The antibody Fv followed here covers a largely helical face of an anti-sigma factor antagonist from the Terrabacteria group, where exposed hydrophobic side chains lie among acids and arginines. All structures and binding outcomes below come from computation, not measurement.

Target: MEVIQSIVQNVNVVRLAGDLDGNTAPGVQAQIMTLTSPNVKMILDMSGVSFMSSAGLRMLLVMYRTIMSQSGKVVLVGLSEDIRDTMLMTGFLDFFTYLETLDDGLKTFSL

Starting Fv: VH: EVQLVESGGGLVQPGRSLKLSCLASGSTSHIYGMKWIRQAPGKGLEWVASITSSGSYTYYADTVKGRFTISRDNARNTLYLQMTSLRSEDTALYYCAAKFHTPTGRNTDFWGPGTVVTVSS VL: EIVLTQSPTTMAASPGEKVTLNCLASSSEFFITWYQQKSGASPKLWIYGTSKRASGVPNRFSGSGSGTSYSLAISSMEAEDVATYYCLHTDFDGKYTFGAGTKLELK

Backbone model:
Amino acid sequence: MEVIQSIVQNVNVVRLAGDLDGNTAPGVQAQIMTLTSPNVKMILDMSGVSFMSSAGLRMLLVMYRTIMSQSGKVVLVGLSEDIRDTMLMTGFLDFFTYLETLDDGLKTFSL
Amino acid sequence: EVQLVESGGGLVQPGRSLKLSCLASGSTSHIYGMKWIRQAPGKGLEWVASITSSGSYTYYADTVKGRFTISRDNARNTLYLQMTSLRSEDTALYYCAAKFHTPTGRNTDFWGPGTVVTVSS
Amino acid sequence: EIVLTQSPTTMAASPGEKVTLNCLASSSEFFITWYQQKSGASPKLWIYGTSKRASGVPNRFSGSGSGTSYSLAISSMEAEDVATYYCLHTDFDGKYTFGAGTKLELK
Repeated sequence: MEVIQSIVQNVNVVRLAGDLDGNTAPGVQAQIMTLTSPNVKMILDMSGVSFMSSAGLRMLLVMYRTIMSQSGKVVLVGLSEDIRDTMLMTGFLDFFTYLETLDDGLKTFSL
Repeated sequence: EVQLVESGGGLVQPGRSLKLSCLASGSTSHIYGMKWIRQAPGKGLEWVASITSSGSYTYYADTVKGRFTISRDNARNTLYLQMTSLRSEDTALYYCAAKFHTPTGRNTDFWGPGTVVTVSS
Repeated sequence: EIVLTQSPTTMAASPGEKVTLNCLASSSEFFITWYQQKSGASPKLWIYGTSKRASGVPNRFSGSGSGTSYSLAISSMEAEDVATYYCLHTDFDGKYTFGAGTKLELK
């Protein structure tokens, strides 16, 4: 599991690559939390994530709530069809601002 | 708008099989996951089975696992529930429900009127 | 396996009264969904993500809660609100659990 950070005009673009599960989620959470601050603007790019477990989803929800509680904005992009469909069907996608591509995500920040 | 219409319900003896269908019409391009929910006479709602939009993943309540099979044919906009080894406890009104989601953020679901399954001697 | 306990089982309210329906989860959860079902009709999605009203749901309805304790409130009862209300839990492993429902009647 890799966490690759870049900045596009004050937006933190964080790309995840690999499996997001109970073994990898704590390390991913720790890295993402170092990038947060009050009013942070973040795009979480899931295009490199082929598998996500319940533990991975739990980490995403905790991270999302933490950033929102600090008046940050987080946009989720690039979910695989299978992950997206499962999140839609179960209602978990409703917690996130989700867009299909990184370019769409950047547009929500007026870029 | 989406309309869902279930069919295939009826009276059957215990141990027999029955296949339910649910036809979706209208704005079907915005339909994602689909499910079967049942309601026994005078009772509450009970989830039976779910299927993802692609059909790649299926999920079952413990009470029906191994006996019921959910499937979908997206070309025909139809959801199925193949029921085998039916028991009197399976007697219920069976609803089809579909998750509806648009790019503009409209988030709801649609339910059909249901089809009655009665399992008795 | 999660259990959702709805209380009260039946409730009556006069027009204009505030109504609160409860859903207690057996374990700490991220969100609860609410459905409304009128007699002789199919259920309708009412509240999702604990607190978000579905399309067409009047502003007098609100949802709240966290952890194990969740509620659906009606700020001012109307005759059209007579229905059975179900809470629902979903998990990422694809399981759905309904509560037994609360029947809301007009007093």

Numbering runs sequentially along each chain. H: and L: mark the binder's heavy and light chains, and unprefixed residues belong to the target. Each mutant is built on and compared with the current lead, initially the starting Fv.

What happens with H:Ile51→Val, H:Thr52→Asp, L:Phe92→Tyr and L:Tyr96→Asn? H:Ile51 grazes Met89, H:Thr52 packs against Asp85 and Met89, L:Phe92 lies among Met52, Leu57, Thr86, Met87 and Phe92, and L:Tyr96 hydrogen-bonds to the Met89 backbone.

Prediction: Affinity decreases sharply. The model finds no reliable binding mode, so contacts cannot explain the loss.

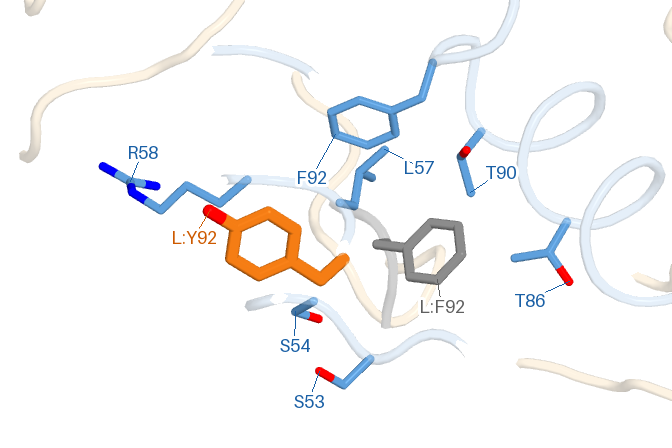
L:Phe92→Tyr, overlaid on the earlier pose near Leu57, Thr86 and Phe92, with the old side chain gray, the new orange and target residues blue. Dashes in these pictures mark polar contacts in a single prediction; a bond that most other predictions lack is treated as absent in the text.

How about H:Ile31→Arg with L:Phe30→Glu? H:Ile31 has no steady contact, while L:Phe30 packs against Arg58 and Leu61 and bonds to Arg65 through its backbone.

Prediction: Binding is essentially unchanged, and the lead stays. L:Glu30 forms salt bridges with both arginines, perhaps offset by L:Asp93 losing its hydrogen bond to Ser54. H:Arg31 only brushes Arg84.

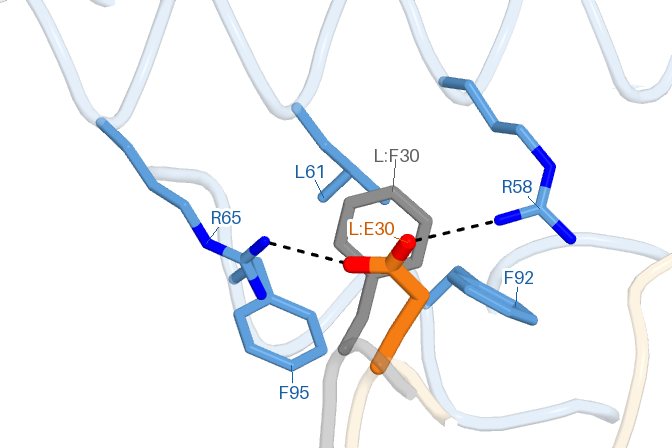
L:Phe30→Glu with Arg58, Leu61 and Arg65.

Suppose L:Phe30→Glu comes instead with H:Ser53→Gly, at a serine that hydrogen-bonds to Asp85?

Prediction: The pair is tolerated but does not displace the lead. The salt bridges recur, and H:Gly53 scarcely reaches Asp85, while H:Ser56 gains a bond to Asp82. Gains and losses may cancel.

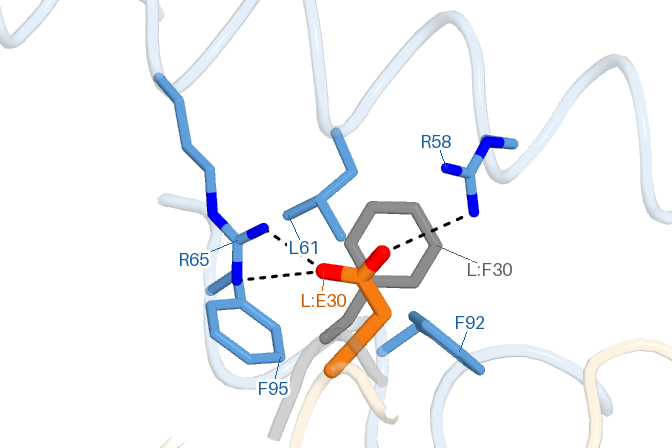
L:Phe30→Glu beside Arg58, Arg65 and Phe95.

What do H:Ile31→Arg, H:Ser53→Lys, H:His101→Tyr and L:Gly94→Ala do together? H:Ser53 bonds to Asp85 and H:His101 rests on Leu88; the others lack steady contacts.

Prediction: Affinity increases, and this becomes the current lead. H:Lys53 pairs with Glu81 and bonds to Asp85 through its backbone, H:Tyr101 stays on Leu88, L:Ala94 grazes Thr90, and H:Arg31 holds no contact. A positive charge among acids plausibly helps, though no mutation is isolated.

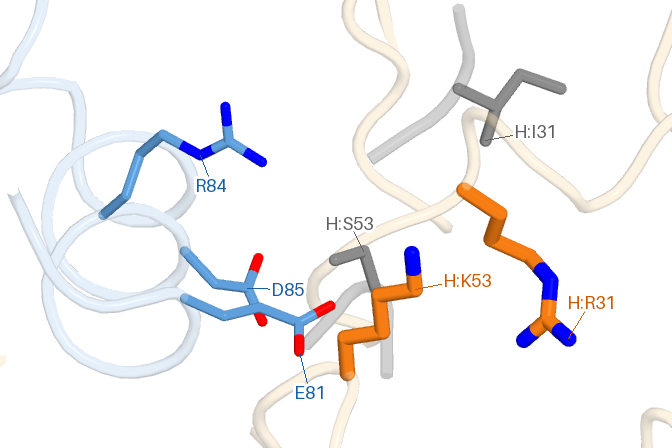
H:Ser53→Lys and H:Ile31→Arg with Glu81, Arg84 and Asp85.

Where do L:Phe30→Tyr and L:Tyr48→Asp take us? L:Phe30 now lies against Leu61 and Arg65, and the framework residue L:Tyr48 against Asp94.

Prediction: The effect is negative. L:Tyr30 adds packing on Phe95, but L:Asp48 probably repels Asp94, and L:Lys52 loses its bond to that residue's backbone.

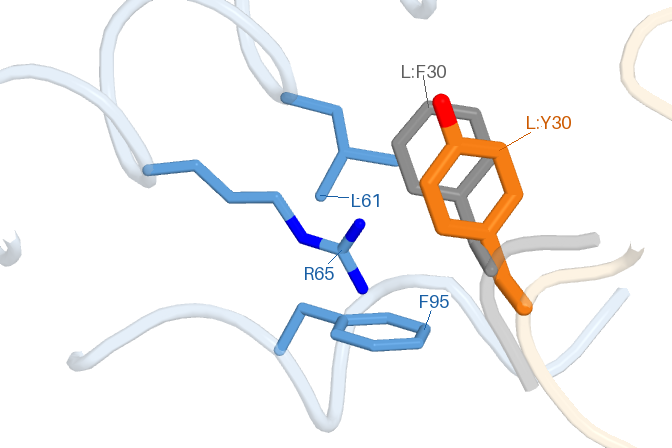
L:Phe30→Tyr with Leu61, Arg65 and Phe95.

And H:Tyr57→Ser with L:Phe31→His? H:Tyr57 packs against Asp82, while L:Phe31 covers Gly91, Phe92 and Phe95.

Prediction: Binding is reduced. H:Ser57 loses contact. L:His31 keeps its neighbors and bonds to the Thr90 backbone, but a polar ring may suit this hydrophobic patch less well.

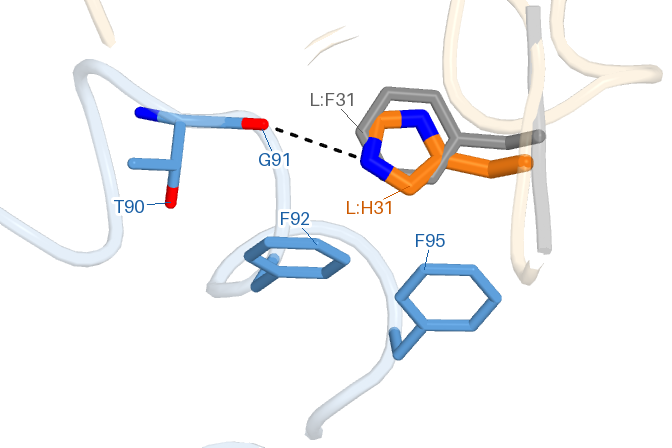
L:Phe31→His with Thr90, Gly91, Phe92 and Phe95.

What follows from H:Thr52→Ser and L:Phe31→Gly? The threonine lightly touches Asp82, Asp85, Thr86 and Met89, and the phenylalanine covers the patch just described.

Prediction: The pair is computed to be unfavorable. H:Ser52 packs against Met89, but L:Gly31 merely skims Arg65 and Phe95. Lost aromatic packing is the likely cost.

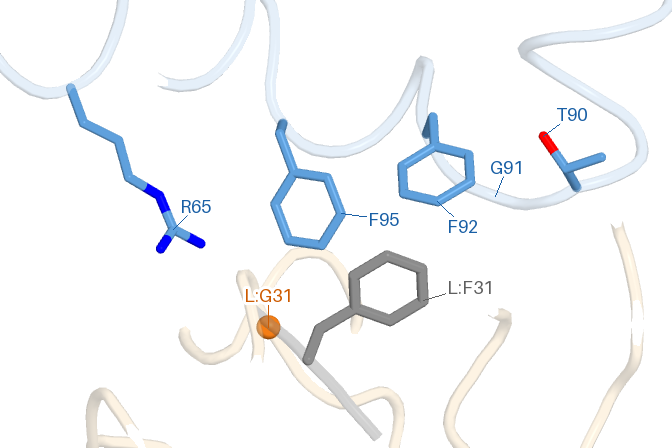
L:Phe31→Gly with Gly91, Phe92 and Phe95.

How does H:Gly33→Val fare alongside L:Phe30→Glu? The glycine's backbone bonds to Asp85, and L:Phe30 contacts Leu61 and Arg65.

Prediction: Binding is improved, and both mutations enter the current lead. H:Val33 packs against Asp85, Leu88 and Met89, L:Glu30 pairs with Arg65, and H:Lys99 engages Asp94 and the Leu88 backbone. Earlier L:Glu30 mutants were neutral, so the valine may matter by filling empty space, although the backgrounds differ.

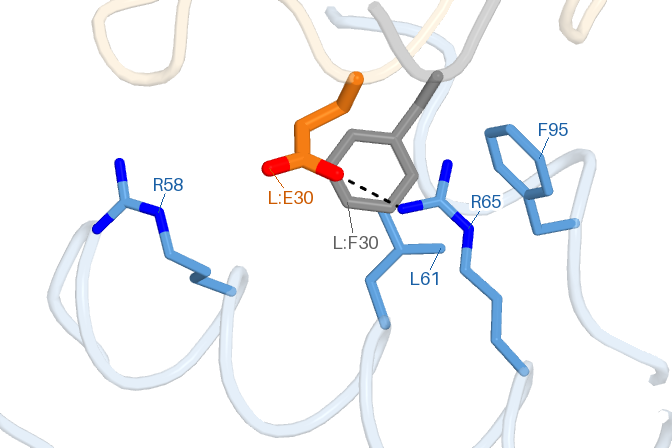
L:Phe30→Glu with Arg58, Leu61 and Arg65.

What about H:Lys99→Val and L:Tyr96→Val? The lysine holds Leu88 and Asp94, and the tyrosine bonds to the Met89 backbone.

Prediction: Affinity decreases. H:Val99 retains only packing on Leu88, and L:Val96 loses contact. Valine's side chain can supply neither charge nor hydrogen bonds, which probably explains the drop.

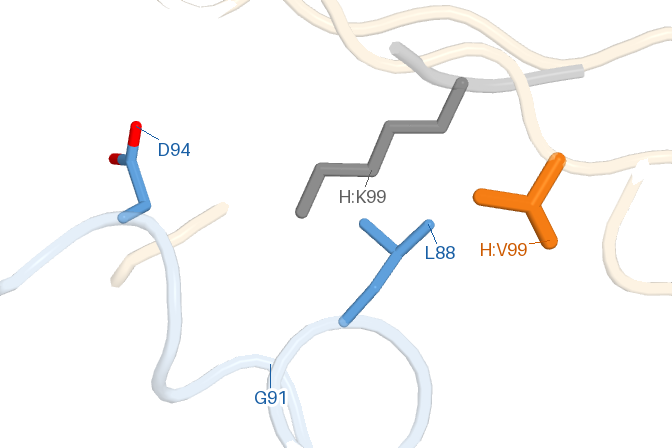
H:Lys99→Val with Leu88, Gly91 and Asp94.

What if we combine H:Phe100→Tyr, L:Phe31→Leu, L:Ala94→Leu and L:Tyr96→Met? In order, the old residues graze Leu88, cover Gly91, Phe92 and Phe95, graze Thr90, and bond to the Met89 backbone.

Prediction: The combination is strongly damaging. L:Leu31 keeps the patch, and L:Leu94 and L:Met96 pack against Thr90, but H:Tyr100 makes no contact. The bond to Met89 disappears, as do H:Lys99's polar contacts, and added packing apparently cannot compensate.

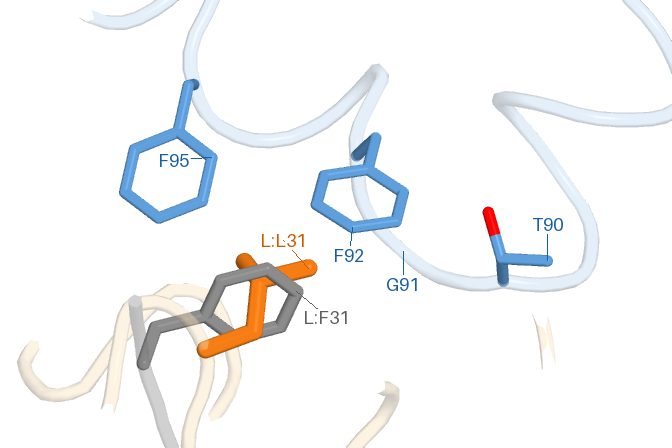
L:Phe31→Leu with Gly91, Phe92 and Phe95.

How do L:Phe31→Gly and L:Tyr96→Gln behave, replacing the rings that contact the Phe92 patch and the Met89 backbone?

Prediction: Binding is reduced. L:Gln96 preserves the hydrogen bond, while L:Gly31 hardly reaches Phe95. That points toward lost packing, though several heavy-chain bonds also vanish.

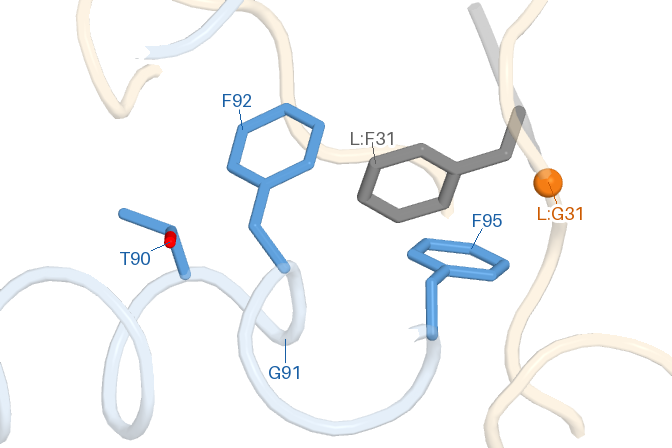
L:Phe31→Gly with Thr90, Phe92 and Phe95.

What comes of H:Ser50→Thr, H:Lys53→Ser, L:Tyr48→Asp and L:Thr90→Ile? H:Ser50 brushes Met89, H:Lys53 now pairs with Asp85 near Arg84, L:Tyr48 lies on Asp94, and L:Thr90 on Thr90.

Prediction: The effect is strongly negative. H:Thr50 and L:Ile90 pack against Met89 and Thr90, respectively. H:Ser53 trades the salt bridge for hydrogen bonds, and L:Asp48 again crowds Asp94 with like charge; both changes are plausible costs.

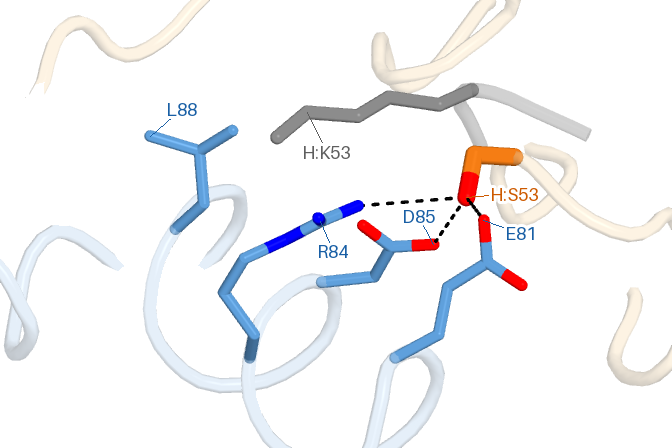
H:Lys53→Ser with Glu81, Arg84 and Asp85.

And H:Ile51→Thr, H:Lys53→Arg, H:Tyr101→Phe and L:Phe31→Ile? H:Ile51 grazes Met89, H:Lys53 pairs with Asp85, and L:Phe31 covers its patch. H:Tyr101 now packs against Leu88, Leu93 and Tyr98 and bonds to the Phe96 and Tyr98 backbones.

Prediction: Affinity decreases steeply. H:Thr51 changes little, and H:Arg53 pairs with Glu81 and Asp85. However, H:Phe101 lacks the hydroxyl for those backbone bonds and L:Ile31 misses Gly91, which may outweigh the added salt bridge.

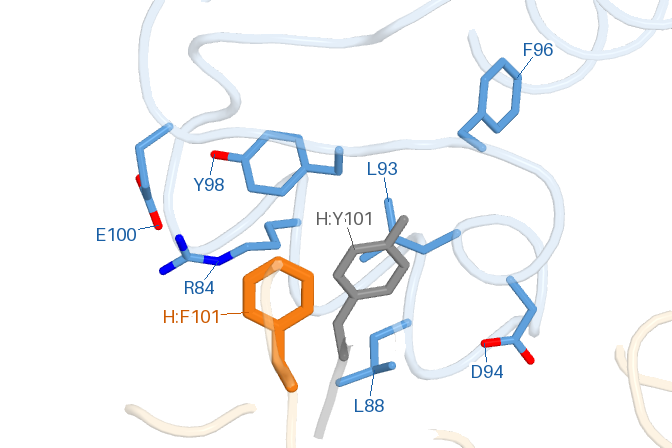
H:Tyr101→Phe with Leu88, Leu93, Phe96 and Tyr98.

What of H:Lys53→Arg with L:Tyr96→Ile, where the old residues hold Asp85 and the Met89 backbone?

Prediction: This is computed to be unfavorable. The arginine reproduces the lysine's contacts, whereas L:Ile96 loses touch with the target, making the missing tyrosine the likelier cause.

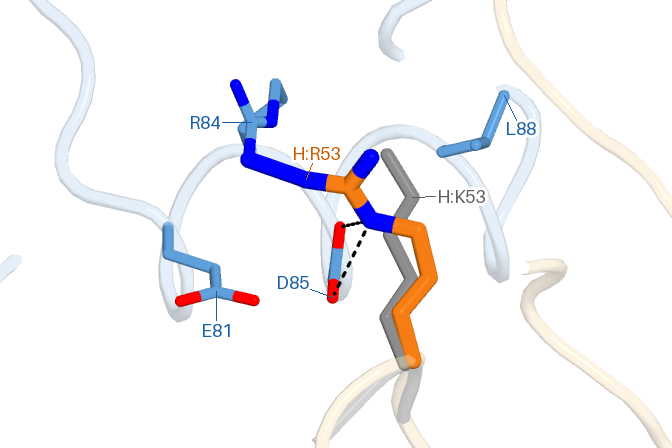
H:Lys53→Arg with Glu81, Arg84 and Asp85.

What do we expect from L:Gly49→Phe and L:Lys52→Val? The glycine skims Phe95, and the lysine bonds to the Asp94 backbone.

Prediction: Binding is reduced. L:Phe49 packs against Phe95, but L:Val52 makes no contact. The new packing seemingly fails to repay the lost bond.

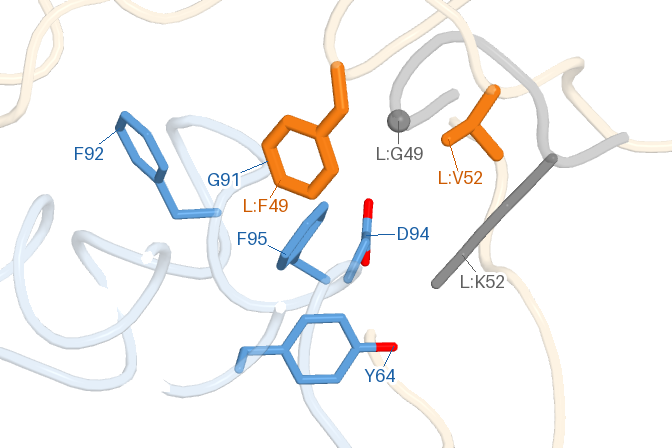
L:Gly49→Phe and L:Lys52→Val with Asp94 and Phe95.

How about H:Tyr59→His with L:Lys52→Arg? The tyrosine rests on Met89, and the lysine holds the Asp94 backbone.

Prediction: The effect is about neutral, so the lead stands. L:Arg52 keeps that bond and adds contacts with Tyr64 and Phe95, possibly balancing H:His59's loss of Met89.

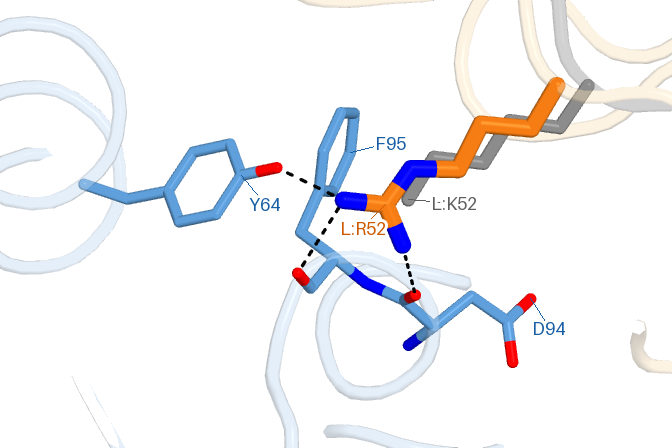
L:Lys52→Arg with Tyr64, Asp94 and Phe95.

What happens with H:Ser50→Lys, H:Ile51→Val, H:Tyr101→Phe and L:Tyr96→Glu? The first two old residues brush Met89, H:Tyr101 bonds to the Phe96 and Tyr98 backbones, and L:Tyr96 to that of Met89.

Prediction: The set is damaging. H:Lys50 picks up the Met89 backbone and H:Val51 changes little, but L:Glu96 disengages and H:Phe101 keeps only Leu88 and Leu93. Losing both tyrosines probably costs more than the lysine returns.

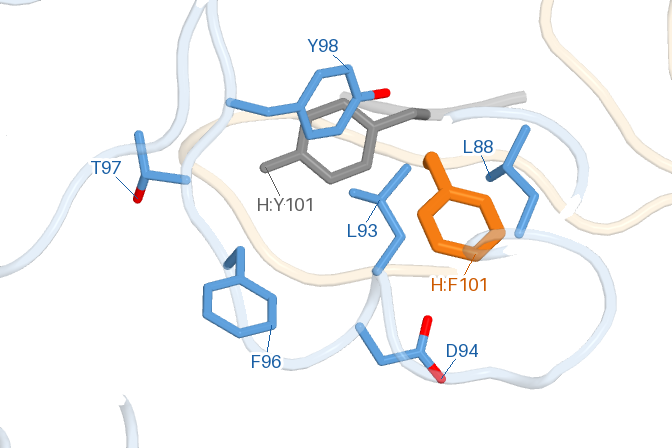
H:Tyr101→Phe with Leu88, Leu93, Phe96 and Tyr98.

Where do H:Tyr57→Met and L:Thr90→Ser leave us? The old residues pack against Asp82 and Thr90, respectively.

Prediction: The pair is advantageous and becomes the current lead. Both contacts persist, and L:Ser90 adds a bond to the Thr90 backbone, perhaps because a smaller side chain positions its hydroxyl more easily. H:Ser56 also bonds to Asp82, and L:Glu30 pairs with Arg58. Neither mutation can take sole credit.

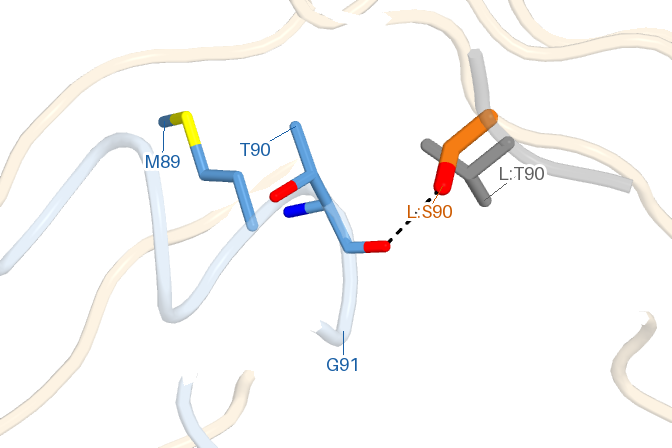
L:Thr90→Ser with Met89, Thr90 and Gly91.

This lead is the best design overall, with a confidently modelled interface and predicted binding far better than the start's. It carries H:Ile31→Arg, H:Gly33→Val, H:Ser53→Lys, H:Tyr57→Met, H:His101→Tyr, L:Phe30→Glu, L:Thr90→Ser and L:Gly94→Ala.

Final Fv: VH: EVQLVESGGGLVQPGRSLKLSCLASGSTSHRYVMKWIRQAPGKGLEWVASITKSGSMTYYADTVKGRFTISRDNARNTLYLQMTSLRSEDTALYYCAAKFYTPTGRNTDFWGPGTVVTVSS VL: EIVLTQSPTTMAASPGEKVTLNCLASSSEEFITWYQQKSGASPKLWIYGTSKRASGVPNRFSGSGSGTSYSLAISSMEAEDVATYYCLHSDFDAKYTFGAGTKLELK

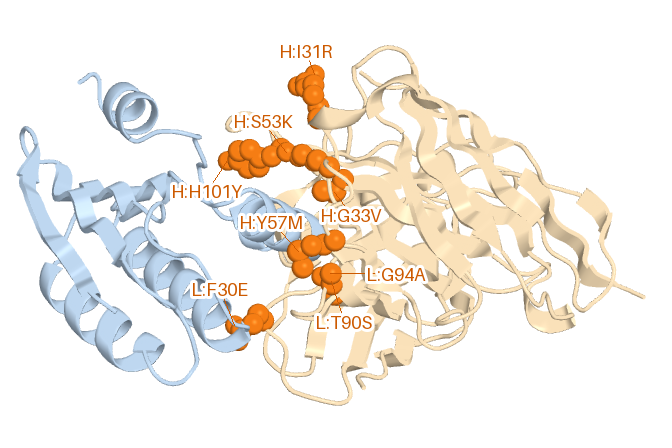
The final complex, with the target pale blue, the binder pale orange and side chains that differ from the start as orange spheres.

What, then, does this target want? The predictions favor hydrophobic cover: valine at H:33 over Leu88 and Met89, phenylalanine at L:31 over Gly91, Phe92 and Phe95, and phenylalanine at L:92 beside Leu57. They favor hydrogen bonds to exposed backbone, from tyrosines at H:101 and L:96 and serine at L:90. Around these, they favor complementary charge, with lysines at H:53 and H:99 facing Asp85 and Asp94, and glutamate at L:30 is compatible with Arg58 and Arg65.

They disfavor an acid at L:48 beside Asp94, and every mutant replacing L:Phe31, L:Tyr96 or H:Tyr101 is predicted to bind less well. Because mutations always come in groups, these recurring patterns deserve more trust than any single attribution.